Q: What surface of the target does the binder cover?

A: Mostly a face of beta strands and adjoining loops on a TIGR03067 domain-containing protein from a Planctomycetaceae bacterium. The binder is a helical miniprotein of 78 residues. All structures and binding effects here are computed, not measured.

Q: Take these as the starting sequences.

Target: MRVLTTAVVAGLLLAGSAFGEDAETAIKPKKIQGTWERRIEKENLKVVVVKIITPTHLAVFHQTDSNGHHTLQGHGGTYELKGNIFTEKYEFSSNENLIGKDSVSQLKLVGDELHQTWIDNGRPRATEVWTRVKSPKRD

Binder: DDDDESNDDVISYIKDLMKGGDSSDEIIDKVQEFMEDNKDTLTPTQMQILTQFLVFLLLYPDDEDGDIEAFLFFISVR

This is the structural model for those sequences.
Amino acid sequence: MRVLTTAVVAGLLLAGSAFGEDAETAIKPKKIQGTWERRIEKENLKVVVVKIITPTHLAVFHQTDSNGHHTLQGHGGTYELKGNIFTEKYEFSSNENLIGKDSVSQLKLVGDELHQTWIDNGRPRATEVWTRVKSPKRD
Amino acid sequence: DDDDESNDDVISYIKDLMKGGDSSDEIIDKVQEFMEDNKDTLTPTQMQILTQFLVFLLLYPDDEDGDIEAFLFFISVR
């Protein structure tokens, strides 16, 4: 009895996977590849964050200037993109506690912007907005 | 273990700041002053946590849920 009930729930979960995660808002992997940035400044505090997505890996670097003190932090690893659900596996990090862990987010492309909403225990958290960095033109 | 205790001190400091009702701008100023005043005694990891808190305050200014749990989640993905 419990096994049959579990199988029915698993079947519903597979049908639930078709809720439009893949069908209505799917993102082609090539569309998220490239370099993305966030830049925020106020008096004596400047933050530049760069996200680089390749076909297989991503890397994120945080450069902070606080009263002239420069700090560089970063992380990276492999990723999966299923529909619009982005799962990152941390393989490199200045925060050693991340290595070996996963994070889940939902992505949305809006023009030259990548909107990333972190998913925590099935609930959306804050949304981060990234701007695509274009290659500089050559002289 | 000693590193864990000193990091807990910084987390407690951050938690107390977030309880105090100050705006994000006021907290940023306090944290920057604290880091300058204590630069000779703060460890690199403590400075890193404080730096991440400054970034958090810039990225997520004054929302209703600016509590310690939001900050801990912020650093859990970075």
């Amino acid at each position: 009895m419990r096994v049959l009930t579990t199988a029915v729930v698993a079947g519903l979960l597979l049908a639930g996977s078709a809720f439009g995660e893949d069908a209505e808002t799917a993102i082609k992997p090539k569309k998220i590849q490239g370099t993305w940035e966030r830049r925020i400044e106020k008096e004596n505090l400047k933050v530049v964050v760069v996200k680089i997505i390749t076909p297989t890996h991503l890397a994120v670097f945080h450069q902070t200037d606080s009263n002239g003190h420069h700090t560089l932090q970063g992380h990276g690893g492999t990723y999966e993109l299923k529909g619009n659900i982005f799962t990152e596996k941390y393989e490199f990090s200045s925060n050693e506690n991340l290595i070996g862990k996963d994070s889940v987010s939902q992505l949305k492309l809006v023009g030259d912007e990548l909107h990333q909403t972190w998913i925590d225990n099935g609930r959306p958290r804050a949304t981060e907005v990234w701007t695509r960095v274009k290659s500089p033109k050559r002289d | 273990d000693d590193d864990d205790e000193s990091n807990d001190d910084v987390i407690s400091y951050i938690k107390d700041l977030m309880k105090g009702g100050d705006s994000s701008d006021e907290i940023i100023d306090k944290v920057q002053e604290f880091m300058e005043d204590n630069k000779d005694t703060l460890t690199p990891t403590q400075m890193q946590i404080l730096t991440q808190f400054l970034v958090f305050l810039l990225l997520y200014p004054d929302d209703e849920d600016g509590d310690i749990e939001a900050f801990l989640f912020f650093i859990s993905v970075r």

What does V77R/R78Q do at the binder's C-terminus?

A: Predicted affinity is lower. R77 still touches target W118 and gains a salt bridge to E128, while Q78 gives up its own for a hydrogen bond to H62. Moving the positive charge seems a poor trade.

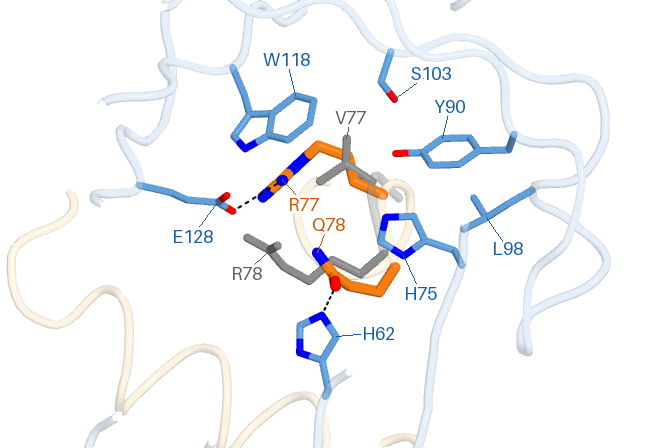
V77R/R78Q near target H62, W118 and E128, with old side chains gray, new ones orange and target residues blue. Dashes in these pictures mark polar contacts in a single prediction; some don't hold up in repeat predictions, and the text doesn't count them.

Q: What about Q52E/E69Y, in helices 3 and 4?

A: It is predicted to destabilize the complex greatly. Before and after, these positions only graze target Q73 and R125 respectively, so contacts don't explain the loss.

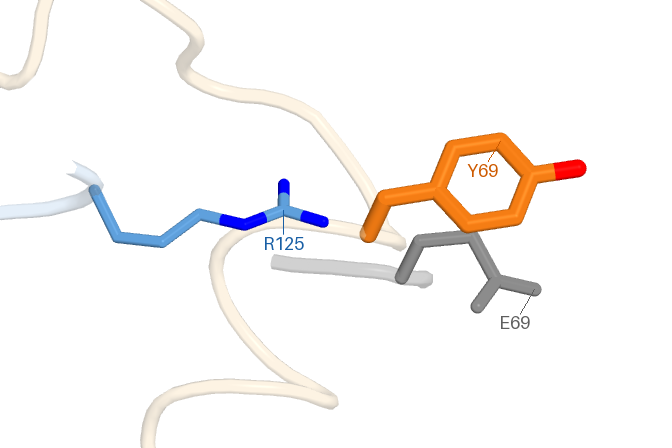
E69Y beside target R125.

Q: And Q48M, in helix 3, with V77R?

A: Predicted affinity is lower. M48 lies against target Q73 as glutamine did. R77 hydrogen-bonds to H75 through its backbone but loses valine's contacts with Y90 and W118, suggesting a compact side chain fits better.

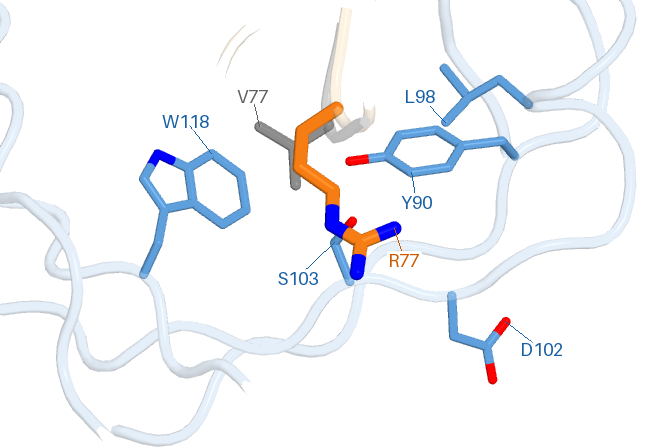
V77R near target Y90, L98 and W118.

Q: How does Q32F, in helix 2, fare with R78Q?

A: Predicted affinity is far lower. The mutant cannot be placed reliably, so its contacts are unknown. Phenylalanine's side chain cannot make Q32's hydrogen bonds to target S66 and the N44 backbone, nor can glutamine form R78's salt bridge.

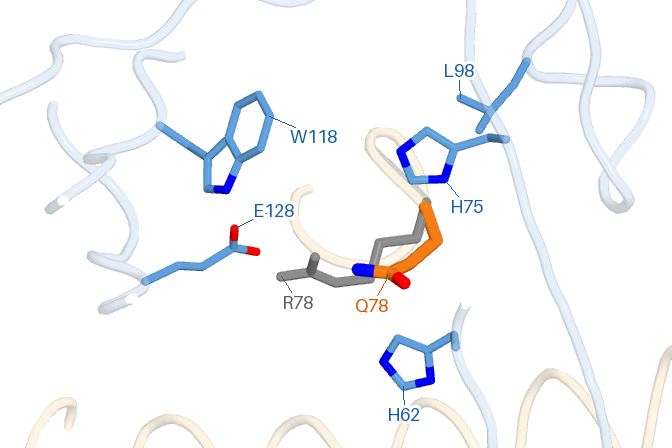
R78Q near target H62, H75 and E128.

Q: What happens with S6K/V55A/D65E?

A: This mutant is predicted to stabilize the complex and becomes the incumbent, the best design so far. Positions 6 (helix 1) and 65 (a loop) make no lasting target contact. In helix 3, A55 still meets target V47, while binder L59 now reaches V47 and Q52 settles against Q73. Alanine may let the helix sit closer, though its effect isn't isolated.

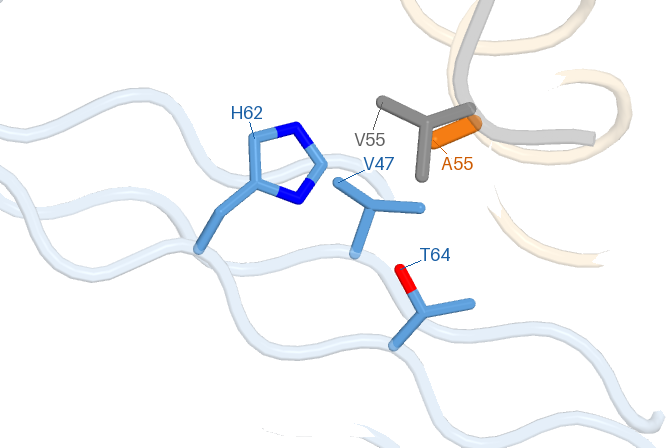
V55A near target V47, H62 and T64.

Q: And L58A/E69D, in helices 3 and 4?

A: Predicted affinity is higher, making this the new incumbent. Leucine touched target I40, K42, L45 and V47; alanine keeps only I40, but binder I28 now reaches K42. D69 gains a backbone hydrogen bond to R125. Shorter side chains may improve the seating, and either mutation could be responsible.

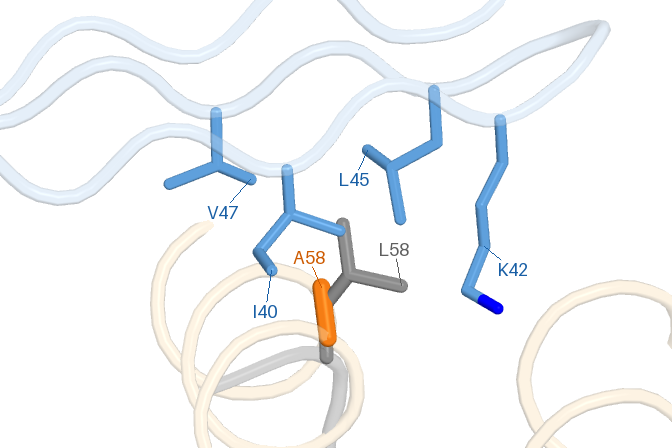
L58A near target I40, K42, L45 and V47.

Q: What does M47Q/T51Q/A55Y do in helix 3?

A: It is predicted to destabilize the complex, so the incumbent stays. Q47 loses methionine's contact with target H69. Q51 hydrogen-bonds to T71 but leaves T64. Y55 reaches H62 as well as V47, while binder L59 slips from V47 to I40, perhaps displaced by the added bulk.

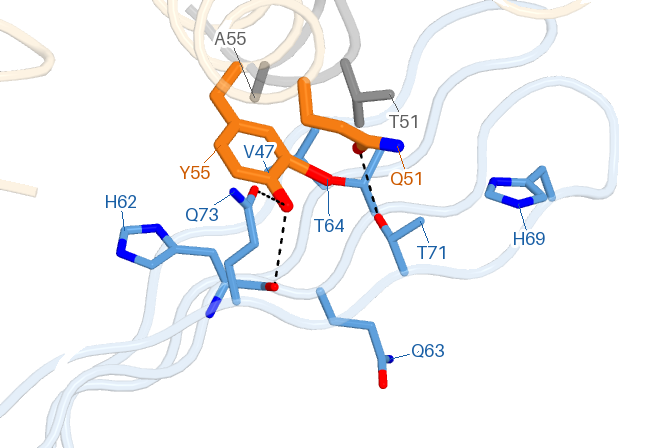
T51Q and A55Y near target V47, H62, T64 and T71.

Q: How about the aromatic pair Q52F/F73Y?

A: Predicted affinity is lower. F52 adds target H62 to its Q73 contact, and Y73, in helix 4, keeps phenylalanine's neighbors W118, D120 and R125. Binder M47 loses H69, however, which may outweigh the gains.

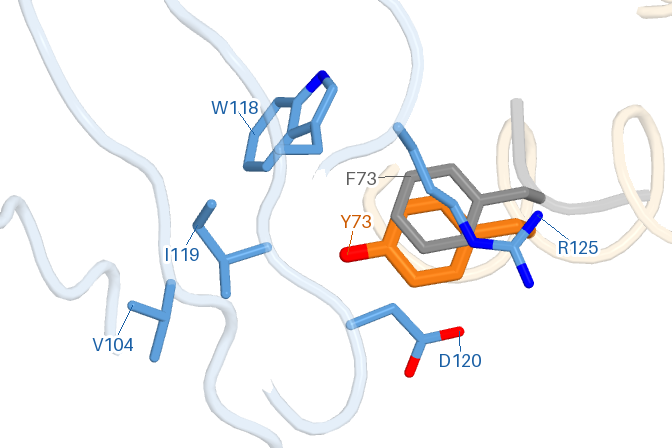
F73Y near target W118, D120 and R125.

Q: And Q32L/R78Q?

A: The prediction is a destabilized complex. L32 touches target N44 and S66 without hydrogen-bonding to them. Q78 bonds to H62 and H75 and avoids arginine's like-charge approach to R38, but forfeits the E128 salt bridge. The lost polar pairings probably matter more.

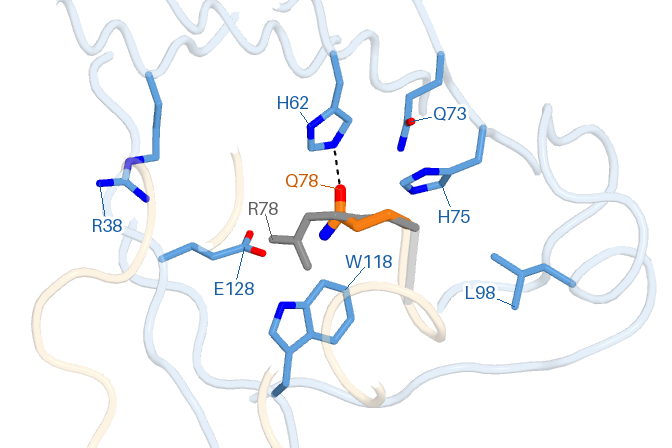
R78Q near target R38, H62, H75 and E128.

Q: What follows from A70Q/F74W/R78D, in and just after helix 4?

A: Predicted affinity is much lower. The binder shifts: Q70 still only brushes target R125, W74 moves from the edge of H62 onto Q73, and D78 loses the E128 salt bridge. Binder F73 also leaves W118. Repulsion between aspartate and E128 could contribute.

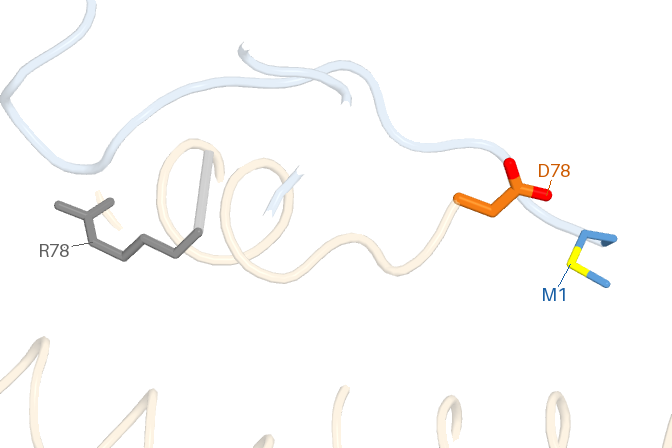
R78D near target M1, with the old binder laid onto the new pose.

Q: What about Q52K/D69Y?

A: It is predicted to destabilize the complex. K52 still meets target Q73, and Y69 retains the backbone bond to R125. Binder L59 gains V49 and Y60 loses A126, but these small changes offer no clear explanation.

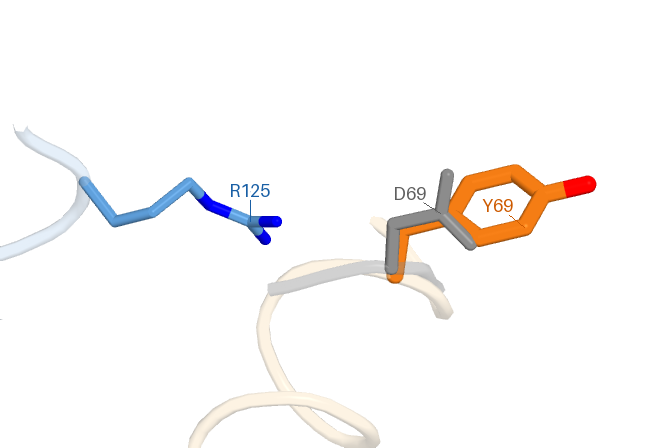
D69Y beside target R125.

Q: And Q48L with Y60N, in the loop after helix 3?

A: Predicted affinity is higher, and this mutant becomes the incumbent. L48 rests against target Q73, which glutamine had come only to graze. N60 gives up tyrosine's A126 contact and E128 hydrogen bond, and just skims R38. Leucine's nonpolar packing may supply the gain, but the mutations aren't separated.

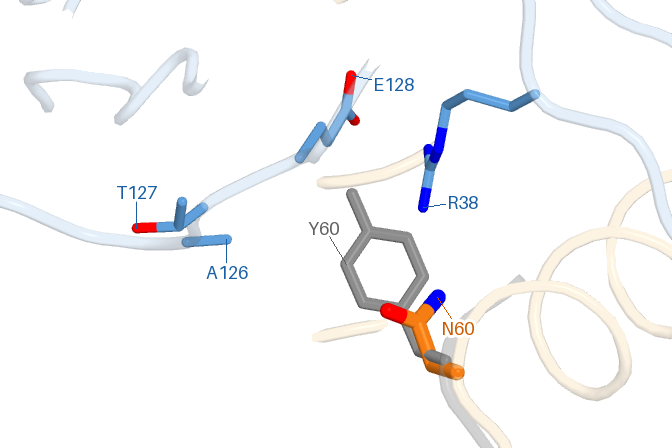
Y60N near target R38, A126 and E128.

Q: What does K19E/K30I do, in helices 1 and 2?

A: Predicted affinity is essentially unchanged, and the incumbent stays. Neither position has a persistent target contact before or after.

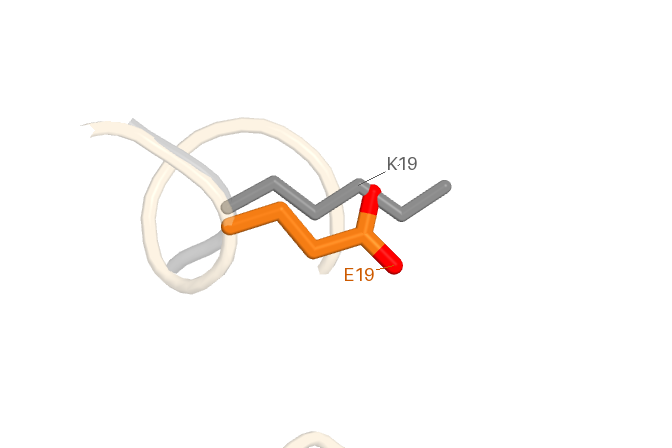
K19E, with no target residue close enough to draw.

Q: How does Q32Y/M47Q fare?

A: It is predicted to destabilize the complex sharply. Y32 keeps the bond to target N44's backbone and touches N67, but loses the hydrogen bond to S66. Q47 lets go of H69, and binder L54 leaves L45. The ring's extra contact apparently cannot compensate.

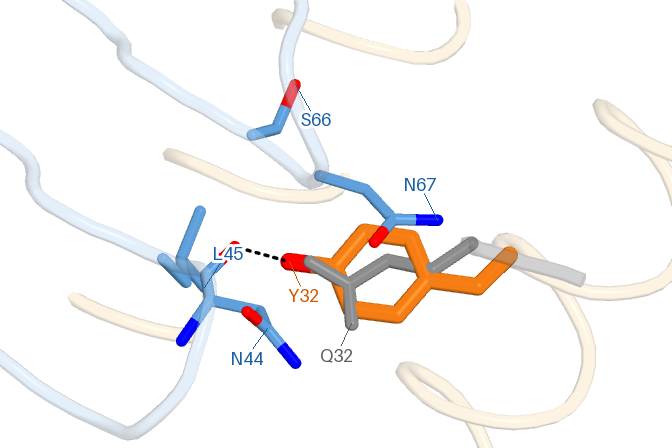
Q32Y near target N44, S66 and N67.

Q: And F73M/I75G, in helix 4?

A: Predicted affinity is far lower. The binder shifts, with M73 leaving target W118, D120 and R125 for N95 and L98. G75 loses a faint N95 contact, and binder V77 leaves W118. Losing the ring may remove an anchor, and glycine may loosen the helix.

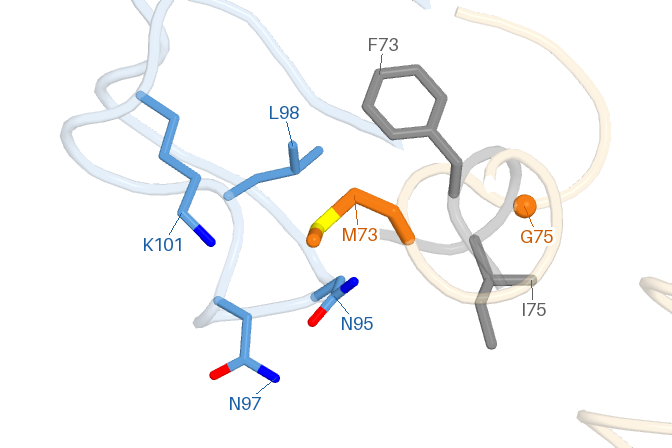
F73M/I75G near target N95 and L98, with the old binder laid onto the new pose.

Q: What about I28F/M47L, in helices 2 and 3?

A: A large destabilization is predicted. F28 still meets target K42 and L45, and L47 still meets H69. The partners are unchanged and don't explain it, though side-chain shape may matter.

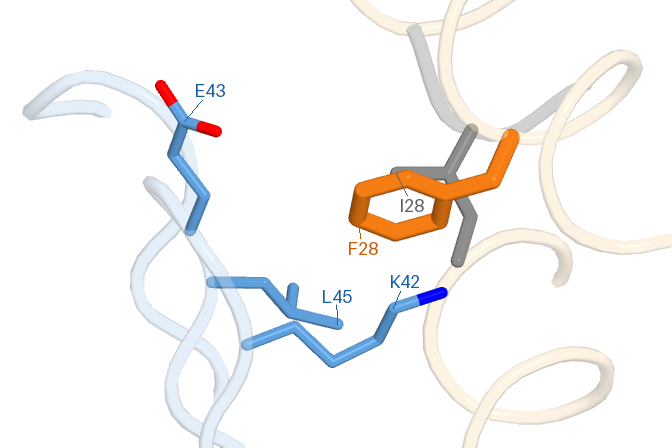
I28F near target K42, E43 and L45.

Q: Which design is best overall?

A: The one carrying S6K/Q48L/V55A/L58A/Y60N/D65E/E69D. Its predicted affinity is far higher than the starting design's, and its interface is modelled with confidence.

Final binder: DDDDEKNDDVISYIKDLMKGGDSSDEIIDKVQEFMEDNKDTLTPTQMLILTQFLAFLALNPDDEEGDIDAFLFFISVR

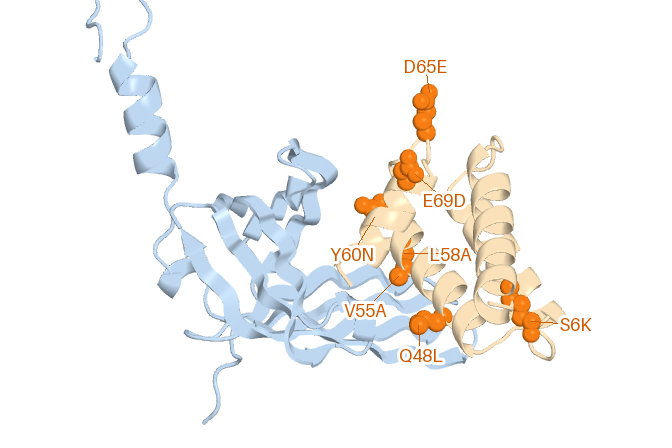
The final complex, target pale blue and binder pale orange, with side chains that differ from the start as orange spheres.

Q: What does this target want from a binder?

A: The predictions favor a largely nonpolar helix 3 with modest side chains: binder A55 and A58 against target V47 and I40, L54 against L45, L59 against R38 and V47, and T51 against T64 and T71. Binder M47 covers target H69, while L48 and Q52 meet Q73.

In helix 2, they favor binder D25 pairing with target K42, I28 beside K42 and L45, and Q32 hydrogen-bonding to N44 and S66. At the other end, they favor binder D69 by target R125, aromatic F73 and compact V77 against W118, and positively charged R78 pairing with E128.

They disfavor mutants that replace Q32, M47, F73 or R78, add bulk at 28, 55, 69 or 77, or put a charge or ring at 52. Since all these mutations came in combinations, each preference remains an inference.